# Side-chain changes in a minibinder against a bacterial Smr domain-containing protein

The binder covers a surface of a bacterial Smr domain-containing protein where a helix lies beside a beta strand and its adjoining loops. Nonpolar side chains occupy the middle of this patch, while basic residues and exposed backbone groups line its edges. The binder itself is a helical miniprotein of 85 residues.

Target sequence: MPHFEDVNADKLRGSLGVTDAESVLDLRETNRPTAEASLKEMIERSRFSRGKTVAIRLAPPPEGGGETLFQPVGRMLLEAKRKGFVDRLHPLPAGDGLGFYVALAGKPQREAE

Starting binder sequence: MEEKVEELRKILKKVIAKKKAGGKKIKEVLGPEEQKEVFDILFALAEETKSYDLKGKAAILKELPDDEDSVDVLIRVMEEALEAA

Computed backbone of the complex, before any changes:
């Protein structure tokens, strides 16, 4: 069959992973303060360009469990979504490791404050 | 444990059926009591399997019930929980 017309119809939106994002913010070797600063900078810089999609990669939990950056990064992204800087946010699929798929909104719409 | 897995399978079947009927947001396919039930089960399974990954995913998704992607993410997370259990 020579045609493929609707590739996006076959992909669940909640299943978008690292290869579906335009860029990667790799935080797998960062400590919490550095990761939070990098994330904040990404969100702030996004206000000056078109909306972009980013896969955020986080280190897995240490053996036996323990903390990761998932919840603090997730809270920052949820806050950004509440403020309108993030349009879409979900965890990466299990095969892509720990992290998030993020659709940044880009330049704010022209609105009165 | 096995009772929670059985309940989760029942909820998963319902959510898949409602997605096929056109539901796109968690709030469109599950009422508030059903939403509480599914997330309580996911958190319980996350604790029983010691899965911080599942716990974190459930916590984030619980904050997104009116997002267009949320039904698809919920289905994926429930399937991941059933595989881990």
């Amino acid at each position: 069959m020579p045609h493929f017309e609707d590739v996006n119809a076959d992909k669940l939106r909640g299943s978008l992973g690292v290869t579906d994002a335009e860029s990667v913010l790799d935080l797998r070797e960062t400590n919490r303060p550095t990761a939070e600063a990098s994330l904040k900078e990404m969100i702030e810089r996004s206000r000056f360009s078109r909306g972009k999609t980013v896969a955020i990669r986080l280190a897995p939990p240490p053996e036996g469990g323990g903390e990761t950056l998932f919840q603090p990064v997730g809270r920052m992204l949820l806050e950004a979504k509440r403020k309108g800087f993030v349009d879409r946010l979900h965890p990466l699929p299990a095969g892509d490791g720990l992290g998030f798929y993020v659709a940044l909104a880009g330049k704010p719409q022209r609105e009165a404050e | 444990m096995e009772e929670k897995v059985e309940e989760l399978r029942k909820i998963l079947k319902k959510v898949i059926a409602k997605k096929k009927a056109g539901g796109k947001k968690i709030k469109e396919v599950l009422g508030p009591e059903e939403q509480k039930e599914v997330f309580d089960i996911l958190f319980a399974l996350a604790e029983e399997t010691k899965s911080y990954d599942l716990k974190g995913k459930a916590a984030i998704l619980k904050e997104l019930p009116d997002d267009e992607d949320s039904v698809d993410v919920l289905i994926r997370v429930m399937e991941e929980a059933l595989e881990a259990a």

In the starting design, binder helix 3 rests on target F70, G74, L78, P91 and F100. The following loop reaches target K81, and binder helix 4 lies against target H90 and the stretch from L12 to G14. All structures and effects described here come from computational prediction, and none is measured. Each design is made from the current lead, initially the starting sequence, and is compared with it.

## 1. D69->E

Binder D69, in helix 4, rests against target R13. After D69->E, the binder is predicted to hold the target more loosely than the current lead does.

E69 forms salt bridges with target R13 and R88, and binder E80 gains a hydrogen bond to the backbone of target A94, but binder L64 loses target K81. In this setting the longer side chain may shift the binder at a cost that the new charge pairs do not repay. The change is set aside.

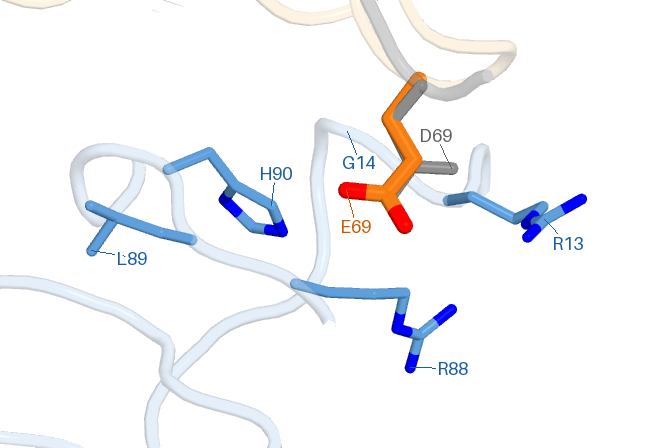
Binder D69->E, with the old side chain in gray, the new one in orange, and target R13, G14, R88, L89 and H90 in blue. Dashes in these pictures mark polar contacts in a single prediction; some don't hold up in repeat predictions, and the text doesn't count them.

## 2. D67->M

Binder D67, in the loop between helices 3 and 4, forms a salt bridge with target K81. The binder is changed by D67->M, and severe impairment of predicted binding follows.

No reliable bound arrangement emerges. Methionine cannot pair with the lysine's charge, so the missing salt bridge is a plausible cause. The lead keeps D67.

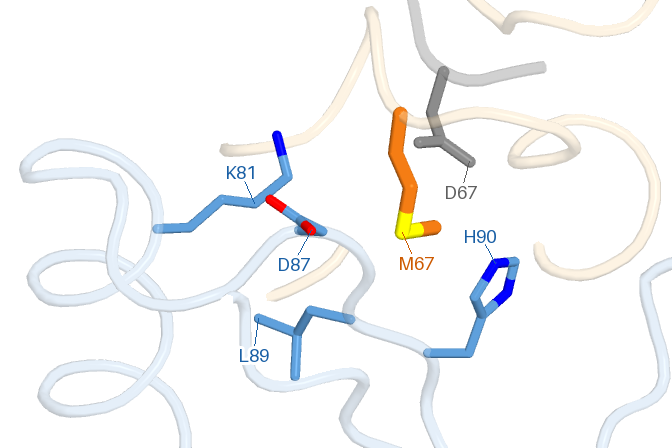
Binder D67->M with target K81, D87, L89 and H90.

## 3. K57->M

Binder K57, in helix 3, lies against target P91. The K57->M design shows a large loss of predicted affinity.

The binder can no longer be placed on the target with confidence. Methionine preserves a long, flexible chain, which suggests that the charged amino group of lysine contributes something beyond packing. K57 stays.

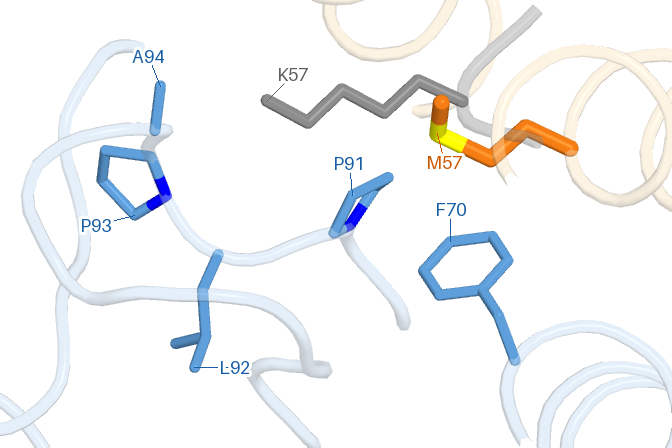
Binder K57->M with target F70, P91, L92, P93 and A94.

## 4. D69->Q

This design replaces binder D69, next to target R13, with a neutral amide. After D69->Q, the binder is expected to grip the target far more loosely than the current lead does.

The modelled complex is too uncertain for contacts to be assigned. With target R13 and R88 nearby, the position probably needs a negative charge. The change is dropped.

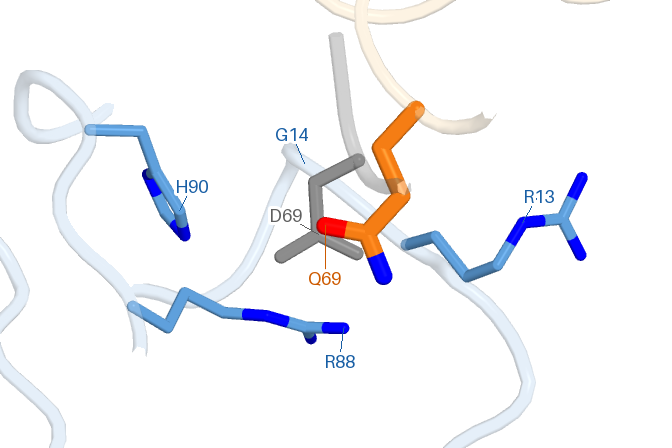
Binder D69->Q with target R13, G14, R88 and H90.

## 5. V73->A

Binder V73, in helix 4, sits against target G14 and H90. Shortening it by V73->A has essentially no net effect on computed binding.

A73 only grazes H90, binder D69 leaves target R13, and binder R76 loses its hydrogen bond to target G14. In exchange, binder L61 meets target P91, binder E68 meets target R88, and binder D67 bonds to the backbone of target L89. These shifts appear to cancel, and the lead retains V73.

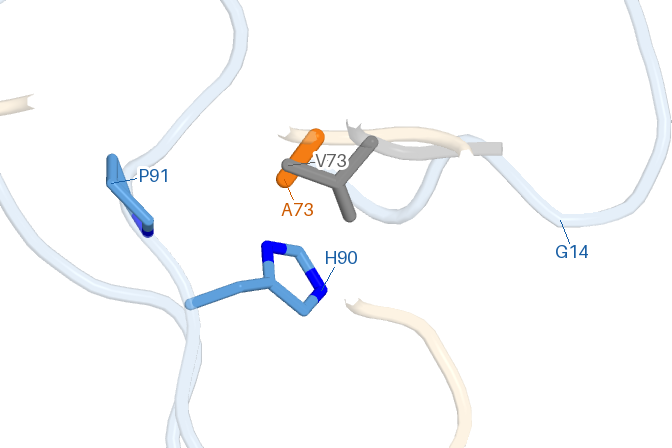
Binder V73->A with target G14, H90 and P91.

## 6. D53->E

Binder D53, in helix 3, makes only marginal contact with target L98. The D53->E design gives a gain in predicted affinity.

E53 now packs against L98. The extra methylene probably supplies the reach while preserving the charge, and glutamate generally suits a helix better than aspartate. This design becomes the current lead.

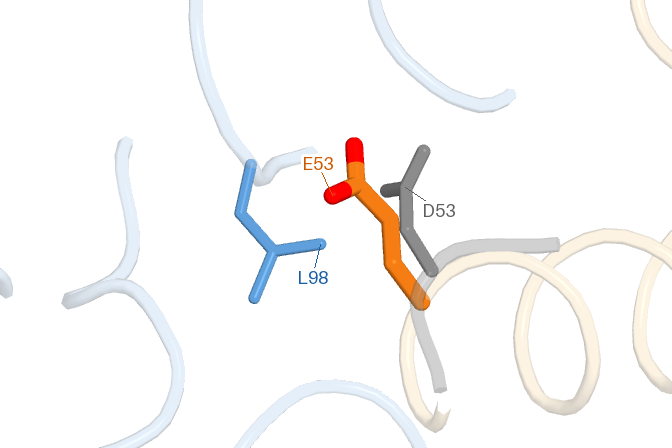
Binder D53->E with target L98.

## 7. E63->D

Binder E63, near the end of helix 3, leans on target L78. After E63->D, the modelled hold on the target is looser than that of the current lead.

D63 merely brushes target L78 and R82. Binder K57 gains a hydrogen bond to the backbone of target L92, but binder E53, I60 and L64 lose their packing against target L98, L78 and K81, respectively. Taken alone, the shortening seems to unseat helix 3, and it is not adopted here.

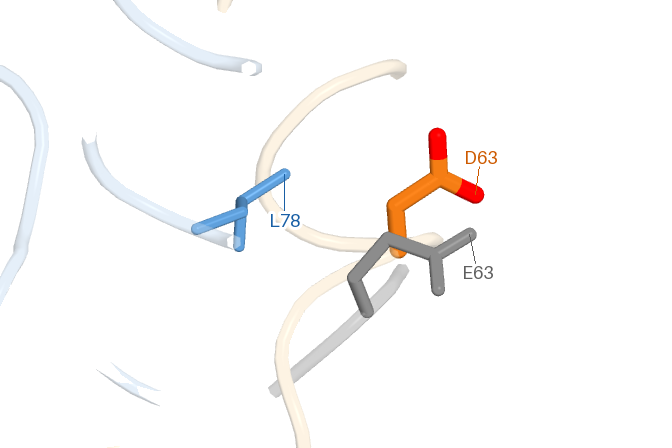
Binder E63->D with target L78.

## 8. E80->L

Binder E80, in helix 4, touches target A94 in the loop after the strand. The change E80->L brings a large impairment in predicted binding.

No dependable binding geometry is found. Leucine cannot hydrogen-bond to exposed loop backbone, which may make it a poor partner for this edge of the site. E80 is retained.

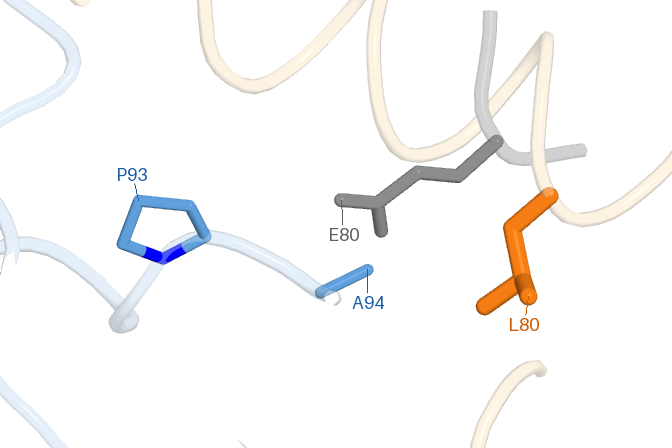
Binder E80->L with target P93 and A94.

## 9. E63->I

Binder E63, which contacts target L78, is exchanged here for a nonpolar residue. The E63->I design shows a steep loss of computed affinity.

The binder's position becomes uncertain. Although its neighbor on the target is a leucine, isoleucine removes a charge and branches close to the backbone, and either feature could disturb this end of the helix. The lead is unchanged.

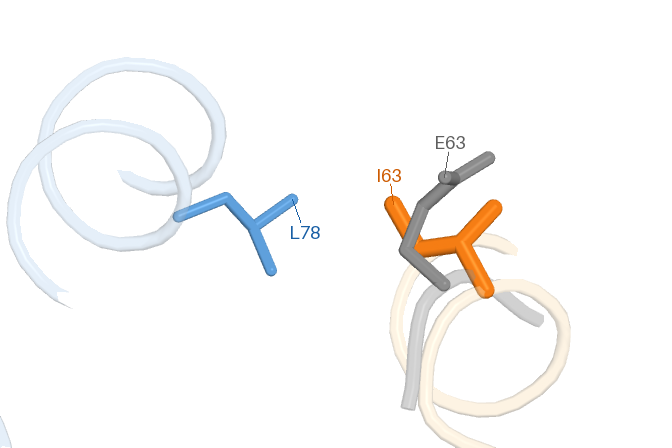
Binder E63->I with target L78.

## 10. I60->F

Binder I60, in helix 3, faces the nonpolar center of the site and contacts target G74, L78 and F100. After I60->F, the binder is predicted to hold the target more tightly than the current lead does.

The ring spans target F70, L78, L89, P91 and F100, and probably fills the space between helix and strand more completely. Binder D69 also gains a hydrogen bond to target H90, while binder D72 loses target L12. F60 is carried forward alongside E53.

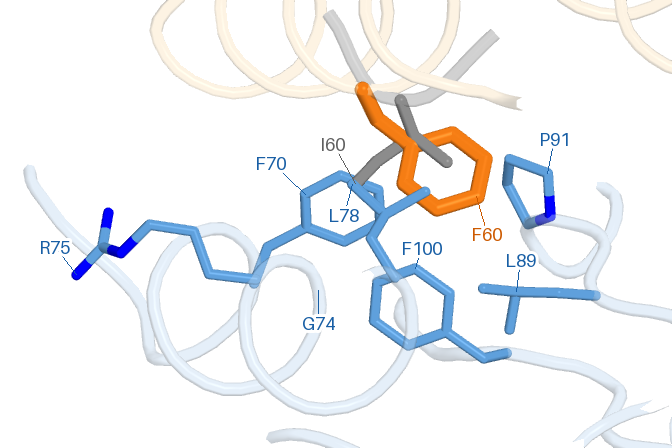
Binder I60->F with target F70, G74, R75, L78, L89, P91 and F100.

## 11. D69->E

In the current lead, binder D69 forms a salt bridge with target R88 and a hydrogen bond with target H90. The change D69->E is made on this background, and predicted binding is enhanced.

E69 keeps those interactions and also packs against R88 and H90. The same change is unfavorable in design 1, which lacks E53 and F60, so the binder now seems to sit where the extra length is useful. E69 joins the lead.

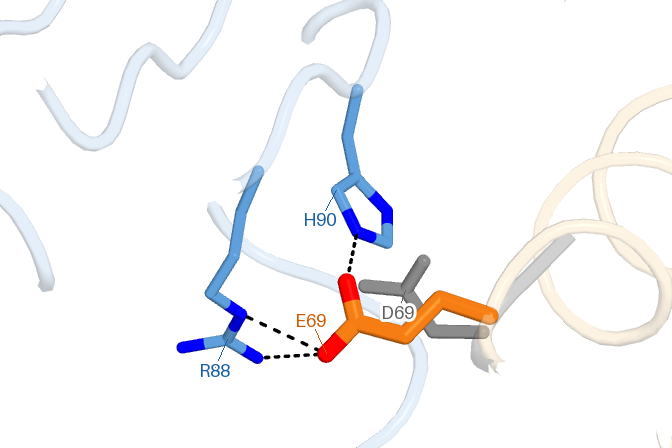
Binder D69->E with target R88 and H90.

## 12. R76->D

Binder R76, in helix 4, only skims target G14 and S15. The R76->D design produces a large drop in predicted affinity.

D76 has no persistent partner on the target. Binder Y52 picks up target E67, but binder K57 loses target P91 and L92, and binder E80 loses its hydrogen bond to target A94. A short, oppositely charged side chain apparently disturbs contacts well beyond its own. R76 stays.

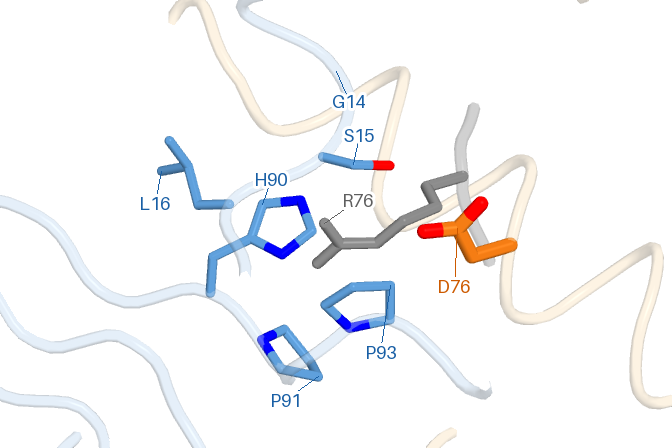
Binder R76->D with target G14, S15, L16, H90, P91 and P93.

## 13. E63->V

Binder E63 now hydrogen-bonds through its backbone to target R82. After E63->V, the computed hold on the target is much looser than that of the current lead.

V63 scarcely reaches target L78, and binder P65 loses target K81. As with isoleucine, an uncharged, beta-branched residue may distort the end of helix 3 and the loop beyond it. The change is discarded.

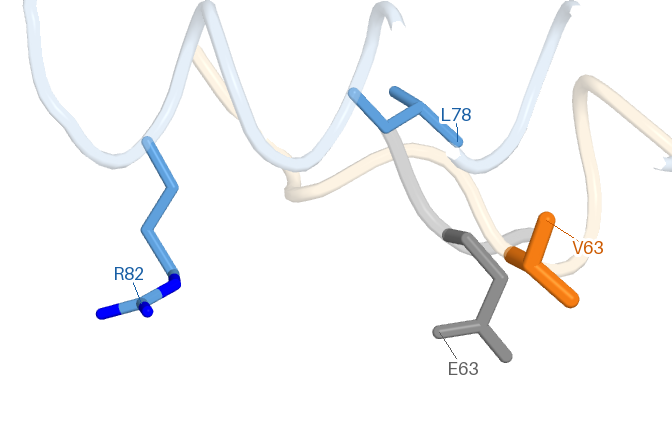
Binder E63->V with target L78 and R82.

## 14. E80->L

Binder E80 now makes a hydrogen bond to the backbone of target A94. Applying E80->L to this lead greatly impairs modelled binding.

L80 makes no lasting contact with the target. The result agrees with design 8 and suggests that the carboxylate ties this end of helix 4 to the target loop. The lead keeps E80.

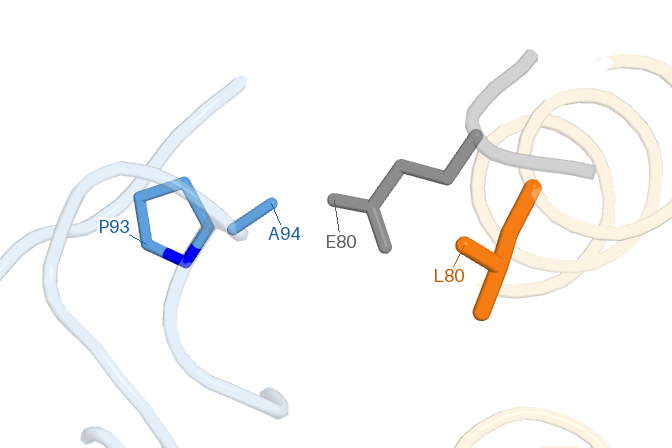
Binder E80->L with target P93 and A94.

## 15. F60->L

Binder F60 lies among target F70, L78, L89, P91 and F100. The F60->L design shows a large loss of expected affinity.

L60 touches the same residues, while binder E63 gains target L78 and binder P65 loses target K81. These contacts do not explain the size of the loss. Because phenylalanine also outperforms isoleucine, the volume and flat face of its ring are probably what matter. F60 remains.

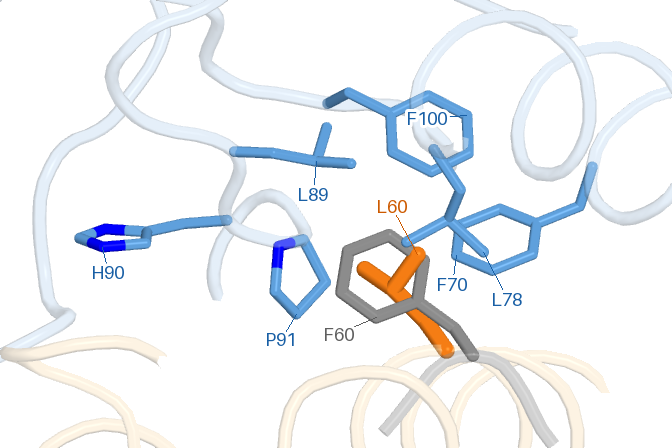
Binder F60->L with target F70, L78, L89, H90, P91 and F100.

## 16. L12->R

The binder's own L12, in helix 1, has no stable contact with the target. After L12->R, the binder is predicted to hold on more tightly than the current lead does.

Binder R12 also stays off the interface. Elsewhere, binder Y52 gains target L98 and binder E63 forms a salt bridge with target R75, while binder L64 and P65 give up their packing in the region of target L78 and K81. The effect seems indirect, perhaps through an adjustment of the helical bundle, and the contacts leave its cause open. R12 is carried forward.

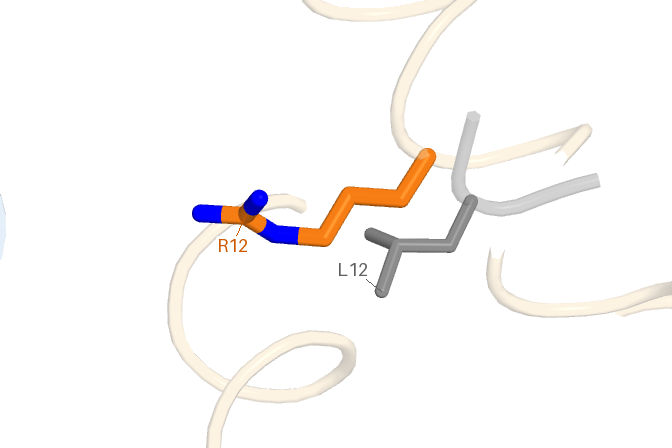
Binder L12->R, with no target residue near enough to be shown.

## 17. R76->N

Binder R76 now rests on target S15. The binder is changed by R76->N, with a strong impairment of predicted binding as the result.

N76 keeps the S15 contact and adds a hydrogen bond to the backbone of target G14. Binder L64 regains target L78 and K81, but binder Y52 trades target P60, P61 and L98 for G65. Together with design 12, this suggests that the length or positive charge of arginine helps orient the whole binder. R76 is retained.

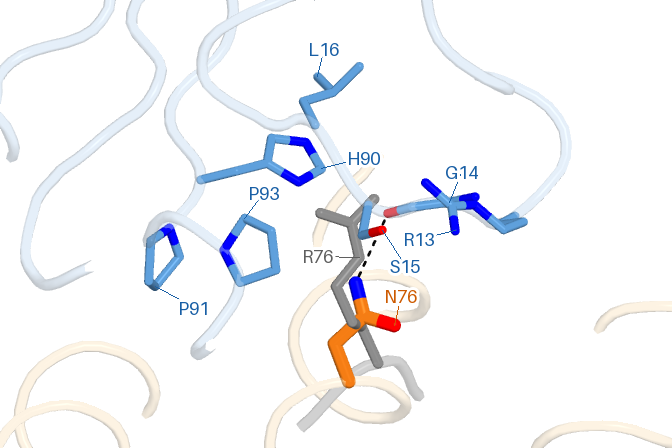
Binder R76->N with target R13, G14, S15, L16, H90, P91 and P93.

## 18. G56->E + E63->D

In helix 3, binder G56 has only glancing contact with target F70, and binder E63 packs against target R75 and forms a salt bridge with it. The G56->E + E63->D design gives a gain in predicted affinity.

E56 hydrogen-bonds to target T68 and Q71, also bonds to Q71 through its backbone, and packs against target F70 and L98. D63 loses the salt bridge and lightly touches target Q71, R75 and L78. The new E56 contacts offer a plausible explanation, but neither change is tested alone on this lead, so the gain belongs to the pair. Both are carried forward.

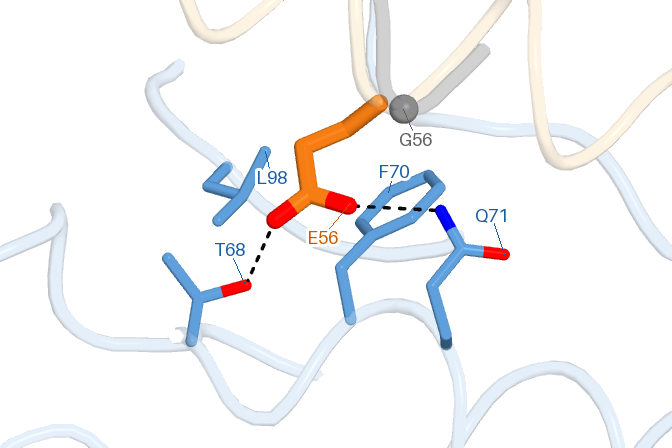
Binder G56->E with target T68, F70, Q71 and L98.

## 19. V71->A

Binder V71, in helix 4, makes no sustained contact with the target. After V71->A, the binder is expected to hold the target far more loosely than the current lead does.

A71 likewise has no target partner, yet binder E69 loses its salt bridge with target K81, along with its packing and backbone hydrogen bond at target L89. Valine may support the internal packing that positions the start of helix 4. V71 stays.

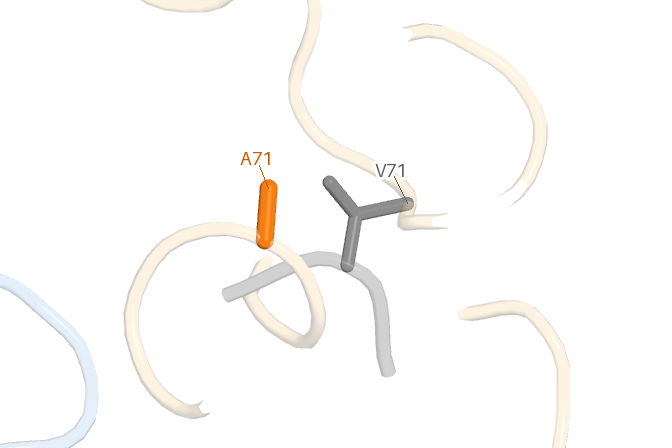
Binder V71->A, with no target residue near enough to be shown.

## The final design

Design 18 is the best overall, with predicted binding far stronger than that of the starting design. It carries L12->R + D53->E + G56->E + I60->F + E63->D + D69->E.

Final binder sequence: MEEKVEELRKIRKKVIAKKKAGGKKIKEVLGPEEQKEVFDILFALAEETKSYELKEKAAFLKDLPDDEESVDVLIRVMEEALEAA

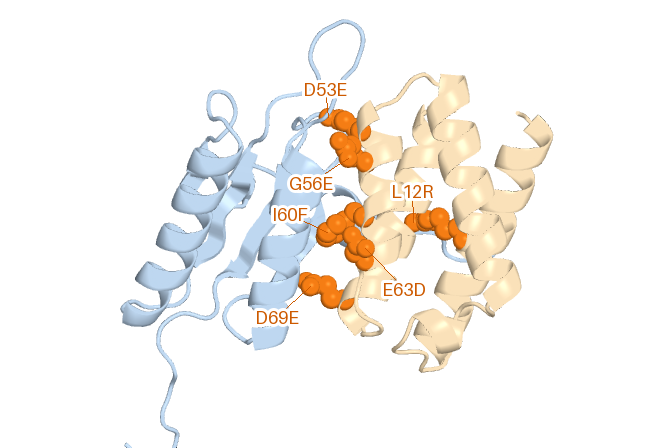
The whole final complex, with the target in pale blue, the binder in pale orange, and side chains that differ from the start as orange spheres.

## What this target wants from a binder

The predictions favor an aromatic center surrounded by charged side chains, most of them long. At binder position 60, phenylalanine covers target F70, G74, L78, L89, P91 and F100, and is preferred to isoleucine or leucine. Along the same helix, glutamate is favored over aspartate at 53. Glutamate at 56, introduced together with aspartate at 63, reaches target T68, F70, Q71 and L98.

The basic edge of the site favors acidic partners. Binder D67 pairs with target K81, and binder E69 engages target K81, R88, L89 and H90, although glutamate improves on aspartate there only in the background containing E53 and F60. Exposed target backbone is met by binder K57 at target L92, binder E80 at target A94, and binder R76 at target K11. Binder position 73 is more permissive and accepts valine or alanine.

The predictions disfavor the nonpolar replacements tried at binder positions 57, 67 and 80, a neutral amide at 69, beta-branched residues at 63, and short polar residues at 76. Positions off the interface also count: arginine is favored over leucine at binder position 12, and trimming binder V71 to alanine is best avoided.